Changing a minibinder against an ArsR/SmtB family transcription factor

The target's only phenylalanine sits on a helix at the binding site, with a histidine and an arginine close by and a largely leucine-lined surface beyond. The target is an ArsR/SmtB family transcription factor from Mycobacteriales, possibly a single domain of it. The binder has 63 residues, forming two helices joined by a loop. All structures and outcomes here are computed by a predictive model, and none is measured.

Target sequence: MSYEARVDGLLDELHPLFRALGEPMRLSILRALLAHPKGMTVTELVDALDAPQSTTSRHLTVLRHAAVVDAARIGTSRVYTVTVGHETLDALDALTATIRVCLREQHR

Starting binder: MNIEELKEILKELKKAKKLLEELKNEELSELGKKIVEKLADVFKDTEDAFKKLLEKMKKEEEQ

Backbone model:
């Protein structure tokens, strides 16, 4: 498999992450969750951000699909936490490393 | 992938990188600070690599 094909594969996996984090409202949600490591409910996020619930819920769905956050049931509440893990960070590092190899092949 | 796809990816990466850098200046939990620092660093490295890849592809297409 060529390095170019490997870059394409990693990018397909990671493109949703780039899109999810390129929106100011979604980064505001991330900021709130990173200040509260035990997590927050939608209602708590709505109050903290002074934003409509439907808008907040829609952004949380995008973040969840990009594997940035996840939701868990704690008691009767659905609680969101940041879940960007080692797998995602390793994939980002692999993408960068593979691109750098592609760039060096021209000069070797 | 093609040059137009790389340009779109770079636009998305630039937006995310800028927002993550701003987030580094916020009052976060200790875990949150580590996550943001790592994400910002990796996004910066990724953007730099893609910029170079885009320039290489533009040069090759001109030839």
């Amino acid at each position: 498999m060529s390095y170019e094909a490997r870059v394409d594969g990693l990018l397909d996996e990671l493109h949703p992450l780039f899109r999810a984090l390129g929106e100011p409202m979604r980064l505001s949600i991330l900021r709130a969750l990173l200040a509260h490591p035990k997590g927050m409910t939608v209602t708590e996020l709505v109050d903290a951000l002074d934003a409509p619930q439907s808008t907040t819920s829609r952004h949380l769905t995008v973040l969840r699909h990009a594997a940035v956050v996840d939701a868990a049931r704690i008691g009767t509440s659905r609680v969101y936490t940041v879940t960007v893990g080692h797998e995602t960070l390793d994939a980002l590092d692999a993408l960068t490393a593979t691109i750098r190899v592609c760039l060096r092949e021209q000069h070797r | 992938m093609n040059i137009e796809e790389l340009k779109e990816i770079l636009k998305e990466l630039k937006k995310a990188k800028k927002l993550l850098e701003e987030l580094k200046n916020e009052e976060l939990s200790e875990l949150g600070k580590k996550i943001v620092e790592k994400l910002a660093d990796v996004f910066k490295d990724t953007e730099d690599a893609f910029k170079k890849l885009l320039e290489k592809m533009k040069k090759e297409e001109e030839q």

Each candidate is built on, and compared with, the working design, meaning the best one so far. Residues belong to the binder unless marked as the target's.

1. Q: What follows from V36T+D45Y+K56Y, all on the second helix? V36 grazes target L34, and D45 grazes target T96 and R100. K56 hydrogen-bonds to the target C102 backbone and lies against target L103 and Q106.

A: Predicted affinity decreases. Y56 trades the backbone bond for one to target Q106, while T36 and Y45 remain marginal. F43 also loses target L92, which may contribute, but no single change can be blamed.

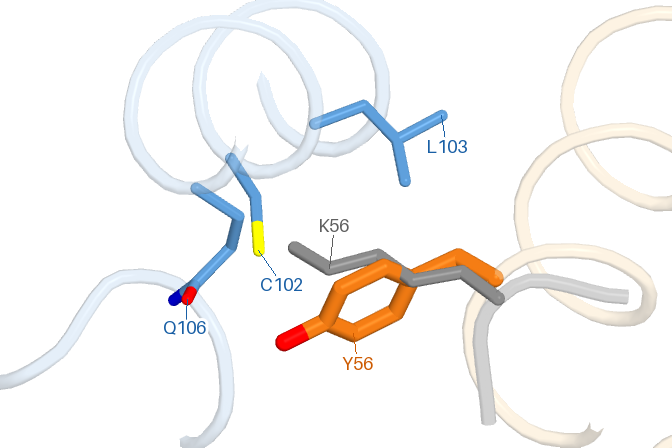
Binder K56Y beside target C102, L103 and Q106, with the old side chain gray, the new one orange and target residues blue. Throughout, dashed lines are the polar contacts of just the one model drawn; some don't hold up in repeat predictions, and the text doesn't count them.

2. Q: On the first helix, L19 rests on target G22, E23, P24 and L27. Loop residue L28 brushes target R31, L34 and A35, and K52 meets target L103. How does L19F+L28V+K52R fare?

A: It is predicted to bind much more weakly. V28 settles on target L34 and R52 keeps target L103, but F19 retains only target L27. The rigid ring may fit poorly where leucine nestles against the target's glycine.

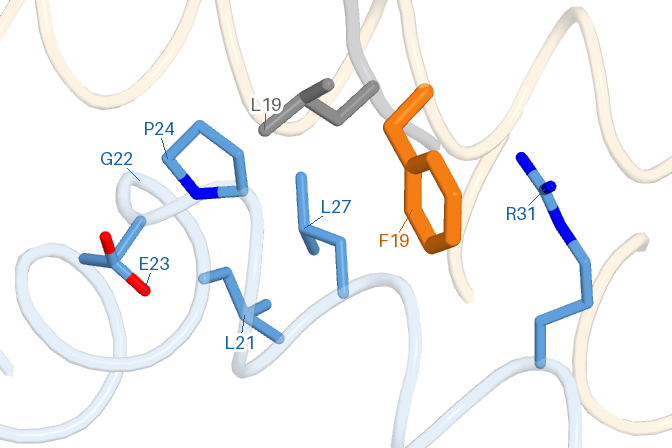
Binder L19F with target L21, G22, E23, P24, L27 and R31.

3. Q: E12 hydrogen-bonds to target H15 and forms a salt bridge with target R19. L19 covers the target's G22 patch, and K56 bonds to the target C102 backbone. What does E12P+L19A+K56Y do?

A: It lowers predicted affinity. P12 touches target F18 without the polar links, A19 reaches only target L27, and Y56 again switches its bond to target Q106. Lost contacts and proline's tendency to disturb a helix are both plausible causes.

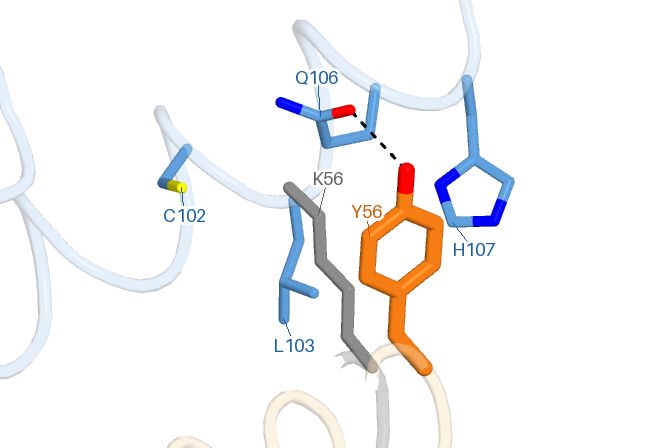
Binder K56Y with target C102, L103, Q106 and H107.

4. Q: E5, early in the first helix, has no lasting contact with the target. What is the effect of E5K?

A: Predicted affinity increases, and this becomes the working design. K5 forms a salt bridge with target D12, and I9 gains target H15, although F50 loses target L95 and I99. Reversing the charge probably turns repulsion from this acidic stretch into attraction.

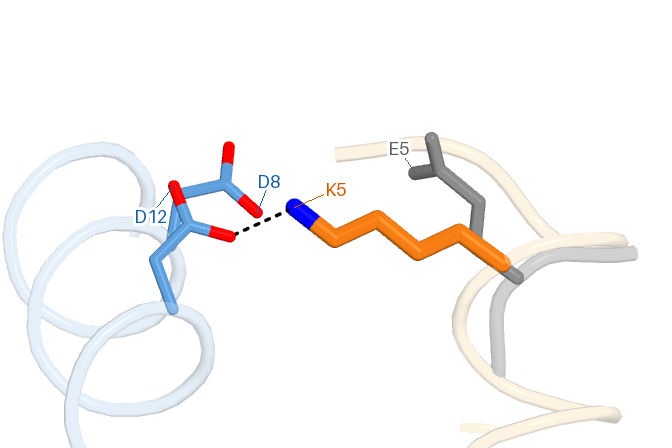
Binder E5K with target D8 and D12.

5. Q: K5 pairs with target D12, I9 lies against target L11, H15 and F18, and L28 now rests on target R31 and L34. What about K5R+I9Q+L28V?

A: The candidate is predicted to bind more weakly. R5 bridges to both target D8 and D12, but Q9 keeps only target L11, and V28 only target L34. Losing nonpolar cover on target F18 may outweigh the added charge pairing.

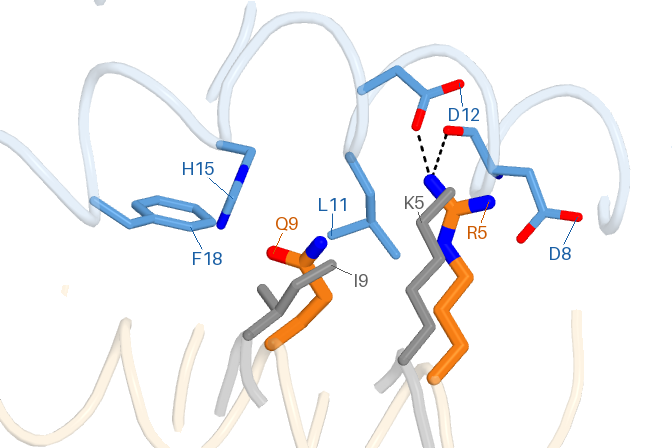
Binder I9Q and K5R with target D8, L11, D12, H15 and F18.

6. Q: E12 bonds to target H15, pairs with target R19 and touches target F18. What happens with E12K?

A: Predicted affinity decreases sharply, and the model cannot place the binder reliably. With no new contacts to inspect, the likely explanation is that lysine removes an acceptor for target H15 and puts a positive charge beside target R19.

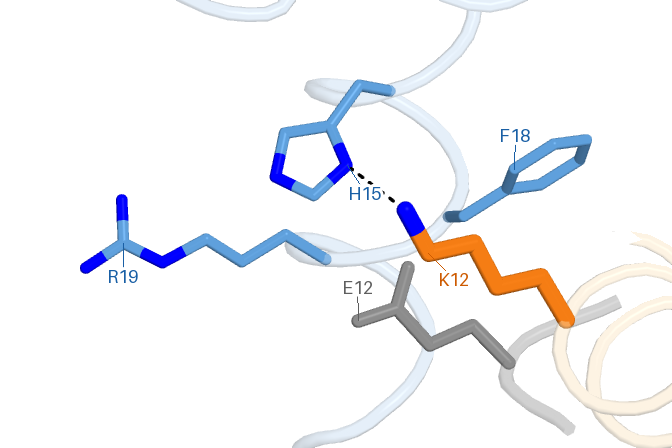
Binder E12K with target H15, F18 and R19.

7. Q: Loop residue E26 touches target R31. On the second helix, I35 meets target L34 and K56 bonds to the target C102 backbone. How does E26P+I35Y+K56M compare?

A: Much weaker binding is predicted. Y35 reaches target V82 and V84, bonding to the latter's backbone, but P26 loses contact and M56 offers only packing. L28 and S29 each lose a link to target L34, suggesting a disturbed loop.

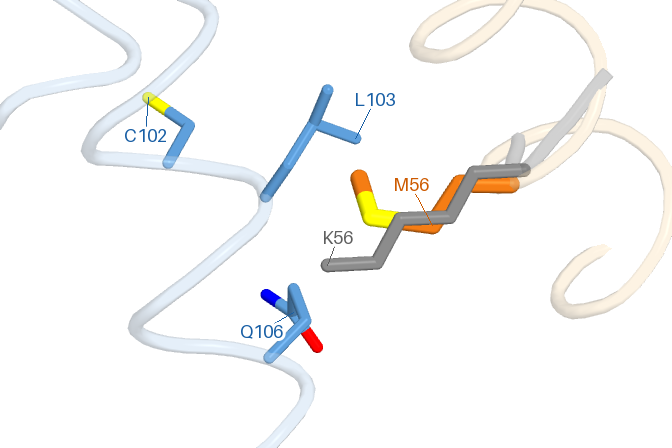
Binder K56M with target C102, L103 and Q106.

8. Q: F43 sits among target L17, F18, L21 and L92, T46 hydrogen-bonds to target T96, and L19 covers the target's G22 patch. What comes of L19I+F43W+T46E?

A: Predicted affinity decreases steeply, and no dependable binding arrangement emerges. Tryptophan may overfill the nonpolar pocket, glutamate may bring charge too close to it, and isoleucine branches differently from leucine. The changes cannot be separated.

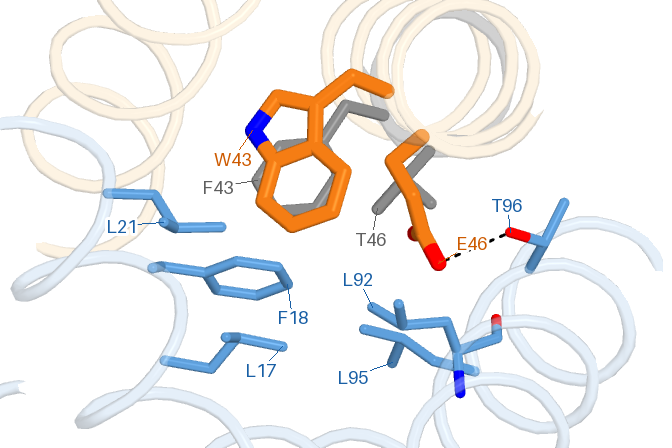
Binder F43W and T46E with target L17, F18, L21, L92, L95 and T96.

9. Q: E12 engages target H15, F18 and R19, I35 touches target L34, and K56 bonds to the target C102 backbone. What does E12D+I35L+K56R bring?

A: It is predicted to bind more tightly, and the working design adopts all three changes. D12 keeps the bond to target H15, though not the salt bridge. L35 moves to target V84, and R56 bonds to the target L103 backbone. A16 gains target F18 and L39 gains target L89, so closer seating may explain the shared gain.

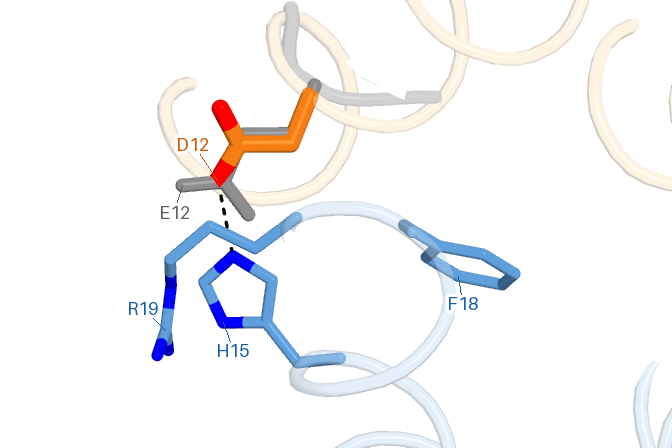
Binder E12D with target H15, F18 and R19.

10. Q: L20 skims target L21 and L27, L23 rests on target L30 and R31, and F50 touches target L11. How does L20F+L23F+F50S fare?

A: Predicted affinity is about the same, so the working design stands. F20 spreads across target L21, L27 and L30, and F23 adds target L27 and L34, while S50 merely grazes target I99. Gains on the first helix may offset the ring lost from the second.

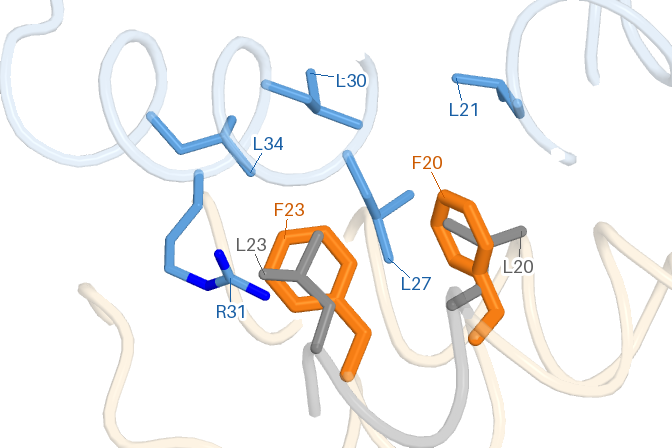
Binder L23F and L20F with target L21, L27, L30, R31 and L34.

11. Q: D12 hydrogen-bonds to target H15 and lies against target F18 and R19. What does D12Y do?

A: The candidate is predicted to bind far more weakly. Y12 leaves target H15 and R19 to rest on target F18 and G22, while K15 and L19 both lose target G22. The ring probably displaces its neighbours, and new salt bridges from E22 and E26 to target R31 do not compensate.

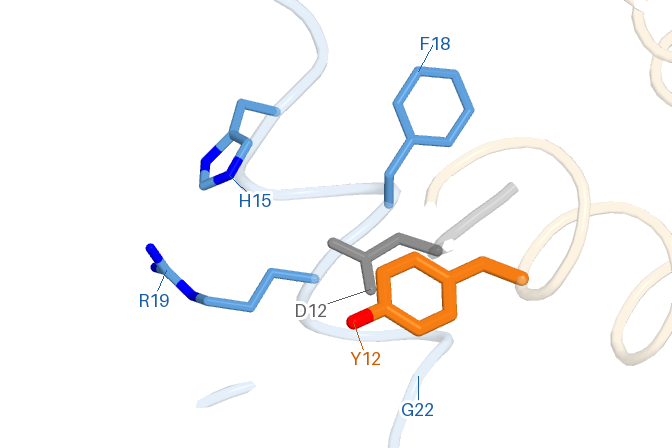
Binder D12Y with target H15, F18, R19 and G22.

12. Q: In the loop, L28 touches target R31 and L34. What follows from L28M?

A: Predicted affinity hardly moves, and leucine stays. M28 keeps target L34 but loses target R31, suggesting that a similarly sized nonpolar side chain serves about as well.

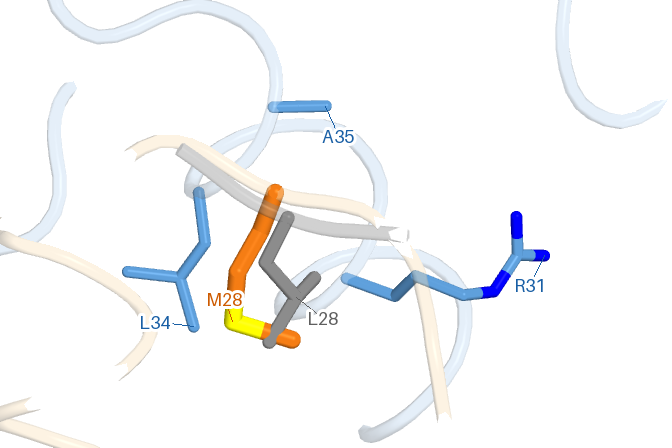
Binder L28M with target R31, L34 and A35.

13. Q: M1 lies along target E4, V7 and D8, K38 meets target L89, and D45 grazes target T96 and R100. What about M1H+K38M+D45W?

A: Predicted affinity decreases. H1 holds only target D8, and W45 finds no firm contact despite its size. M38 keeps target L89, but L39 loses it. Reduced packing at the binder's tip and around target L89 may be responsible.

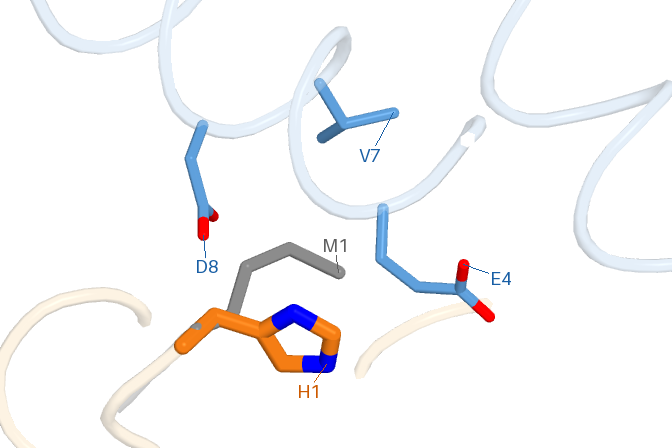
Binder M1H with target E4, V7 and D8.

14. Q: D12 bonds to target H15, F43 occupies the pocket beside target F18, and A49 touches target I99. What is the effect of D12L+F43K+A49I?

A: Predicted affinity decreases greatly, and the binder shifts position. I49 adds target L103, but L12 loses target H15 and K43 makes no stable contact. Lysine is presumably a poor match for a pocket of leucines and phenylalanine, although it is not tested alone.

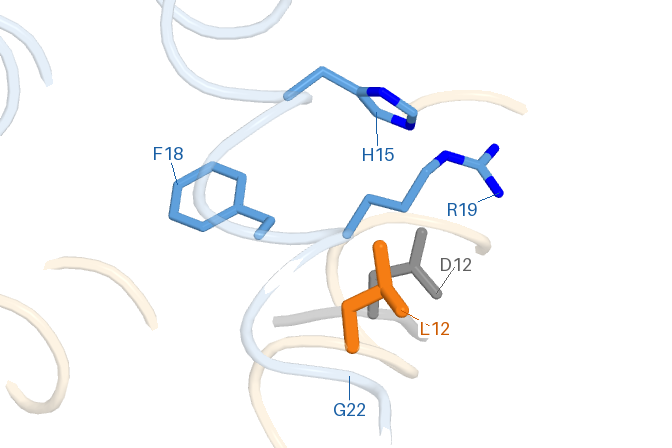
Binder D12L with target H15, F18, R19 and G22.

15. Q: D12 bonds to target H15, L19 spans target G22, E23, P24 and L27, and K38 meets target L89. How does D12E+L19I+K38R compare?

A: It is predicted to bind much more weakly. E12 exchanges the hydrogen bond for a salt bridge with target R19, I19 loses target P24, and R38 keeps target L89. These modest differences do not explain so large a drop, though every candidate that replaces L19 has lost ground.

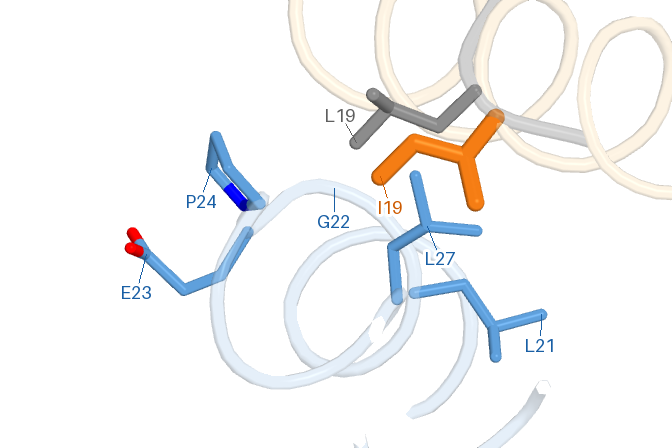
Binder L19I with target L21, G22, E23, P24 and L27.

16. Q: K15 touches target G22, D45 skims target T96 and R100, and K52 rests on target L103. What comes of K15Y+D45R+K52Y?

A: A large decrease in affinity is predicted. Y15 adds target P24 and R45 pairs with target D93, but Y52 only brushes target L103. M1 loses target D8 and L28 loses target R31. The contacts give no clear cause.

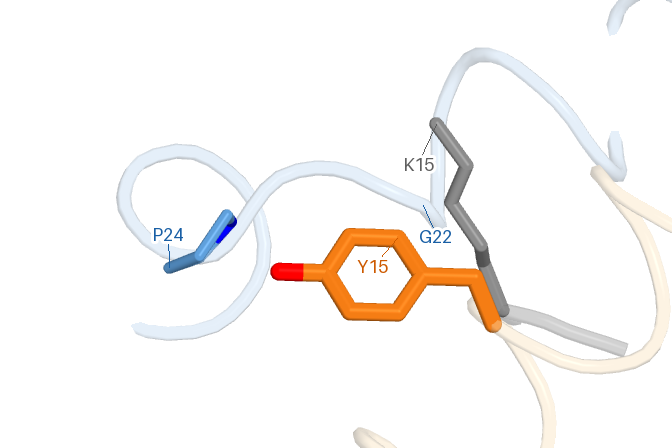
Binder K15Y with target G22 and P24.

17. Q: R56 lies against target L103 and hydrogen-bonds to its backbone. What happens with R56K?

A: Predicted affinity is essentially unchanged, and arginine stays. K56 bonds to the target C102 backbone and still touches target L103. Either long, basic donor seems adequate, so the gain in candidate 9 probably owes little to K56R.

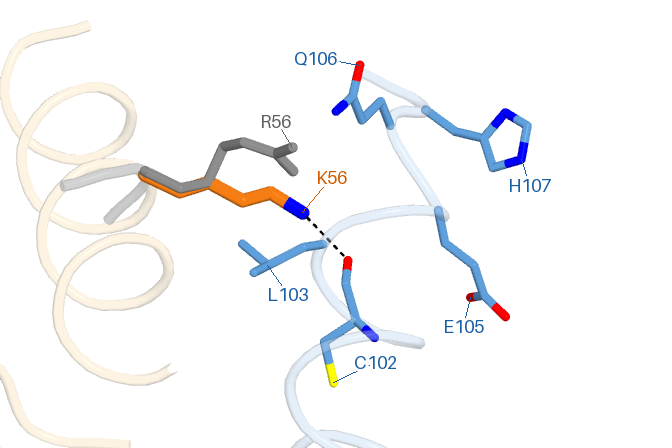
Binder R56K with target C102, L103, E105, Q106 and H107.

18. Q: L23, late in the first helix, rests on target L30 and R31. What does L23M do?

A: The candidate is predicted to bind about as tightly, and is not carried forward. M23 keeps the same partners, while E26 gains a salt bridge with target R31. The position appears to tolerate different nonpolar shapes.

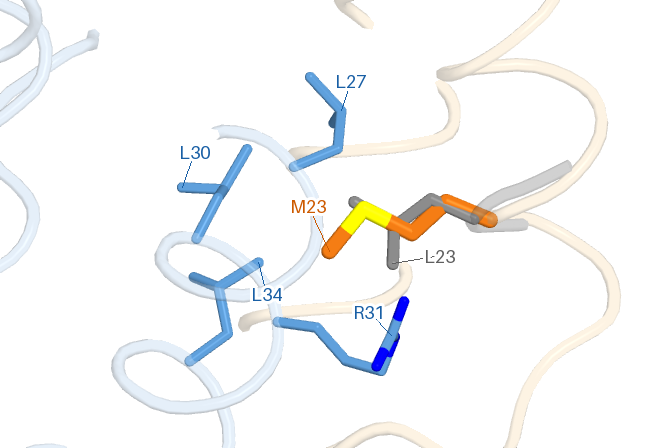
Binder L23M with target L27, L30, R31 and L34.

19. Q: D12 bonds to target H15, L53 touches target I99, and E60 has no regular partner on the target. How does D12E+L53F+E60T fare?

A: Predicted affinity holds roughly level, leaving the working design in place. E12 keeps the bond to target H15, F53 adds target V7 and C102, and T60 remains unengaged. Either acid seems workable at position 12, though the added packing could mask a cost.

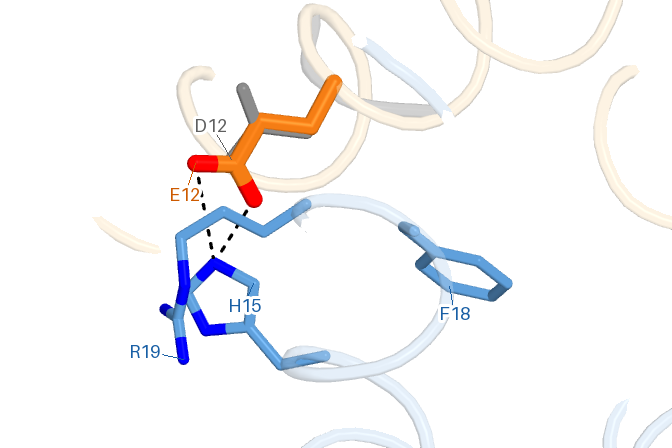
Binder D12E with target H15, F18 and R19.

The best design overall is candidate 9, carrying E5K+E12D+I35L+K56R. It is predicted to bind far more tightly than the starting binder, and its interface is modelled with confidence.

Final binder: MNIEKLKEILKDLKKAKKLLEELKNEELSELGKKLVEKLADVFKDTEDAFKKLLERMKKEEEQ

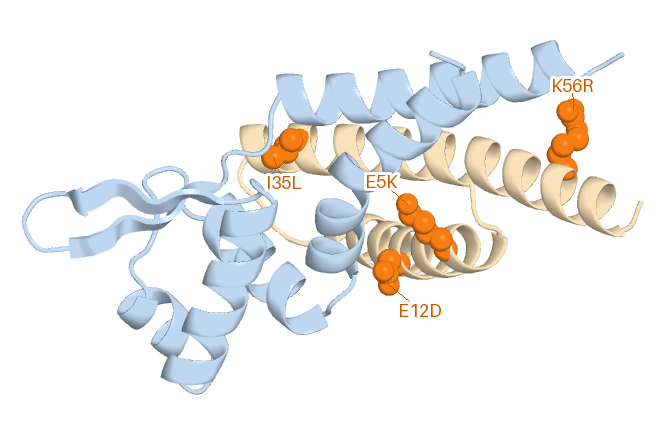
The whole final complex, with the target pale blue, the binder pale orange and the side chains that differ from the start as orange spheres.

The predictions favor a binder that matches the target's local charges. Position 5 prefers a positive side chain facing target D12. Position 12 prefers an acid that can hydrogen-bond to target H15, beside target R19; lysine or tyrosine there is enough to cut predicted affinity sharply.

Between the charged sites, the predictions favor nonpolar packing: I9, L13, A16 and F43 around target F18, L19 over target G22 to L27, and L35 and L39 against target V84. T46 supplies a hydrogen bond to target T96, and lysine or arginine at 56 supplies one to the target's backbone. Positions 23 and 28 accept leucine or methionine.

The predictions argue for leaving I9, L19 and F43 intact, avoiding proline at 12 and 26, and not enlarging D45, although these changes appear only in combinations. Extra contacts bring little predicted benefit when they come at the expense of the packing around target F18 and G22.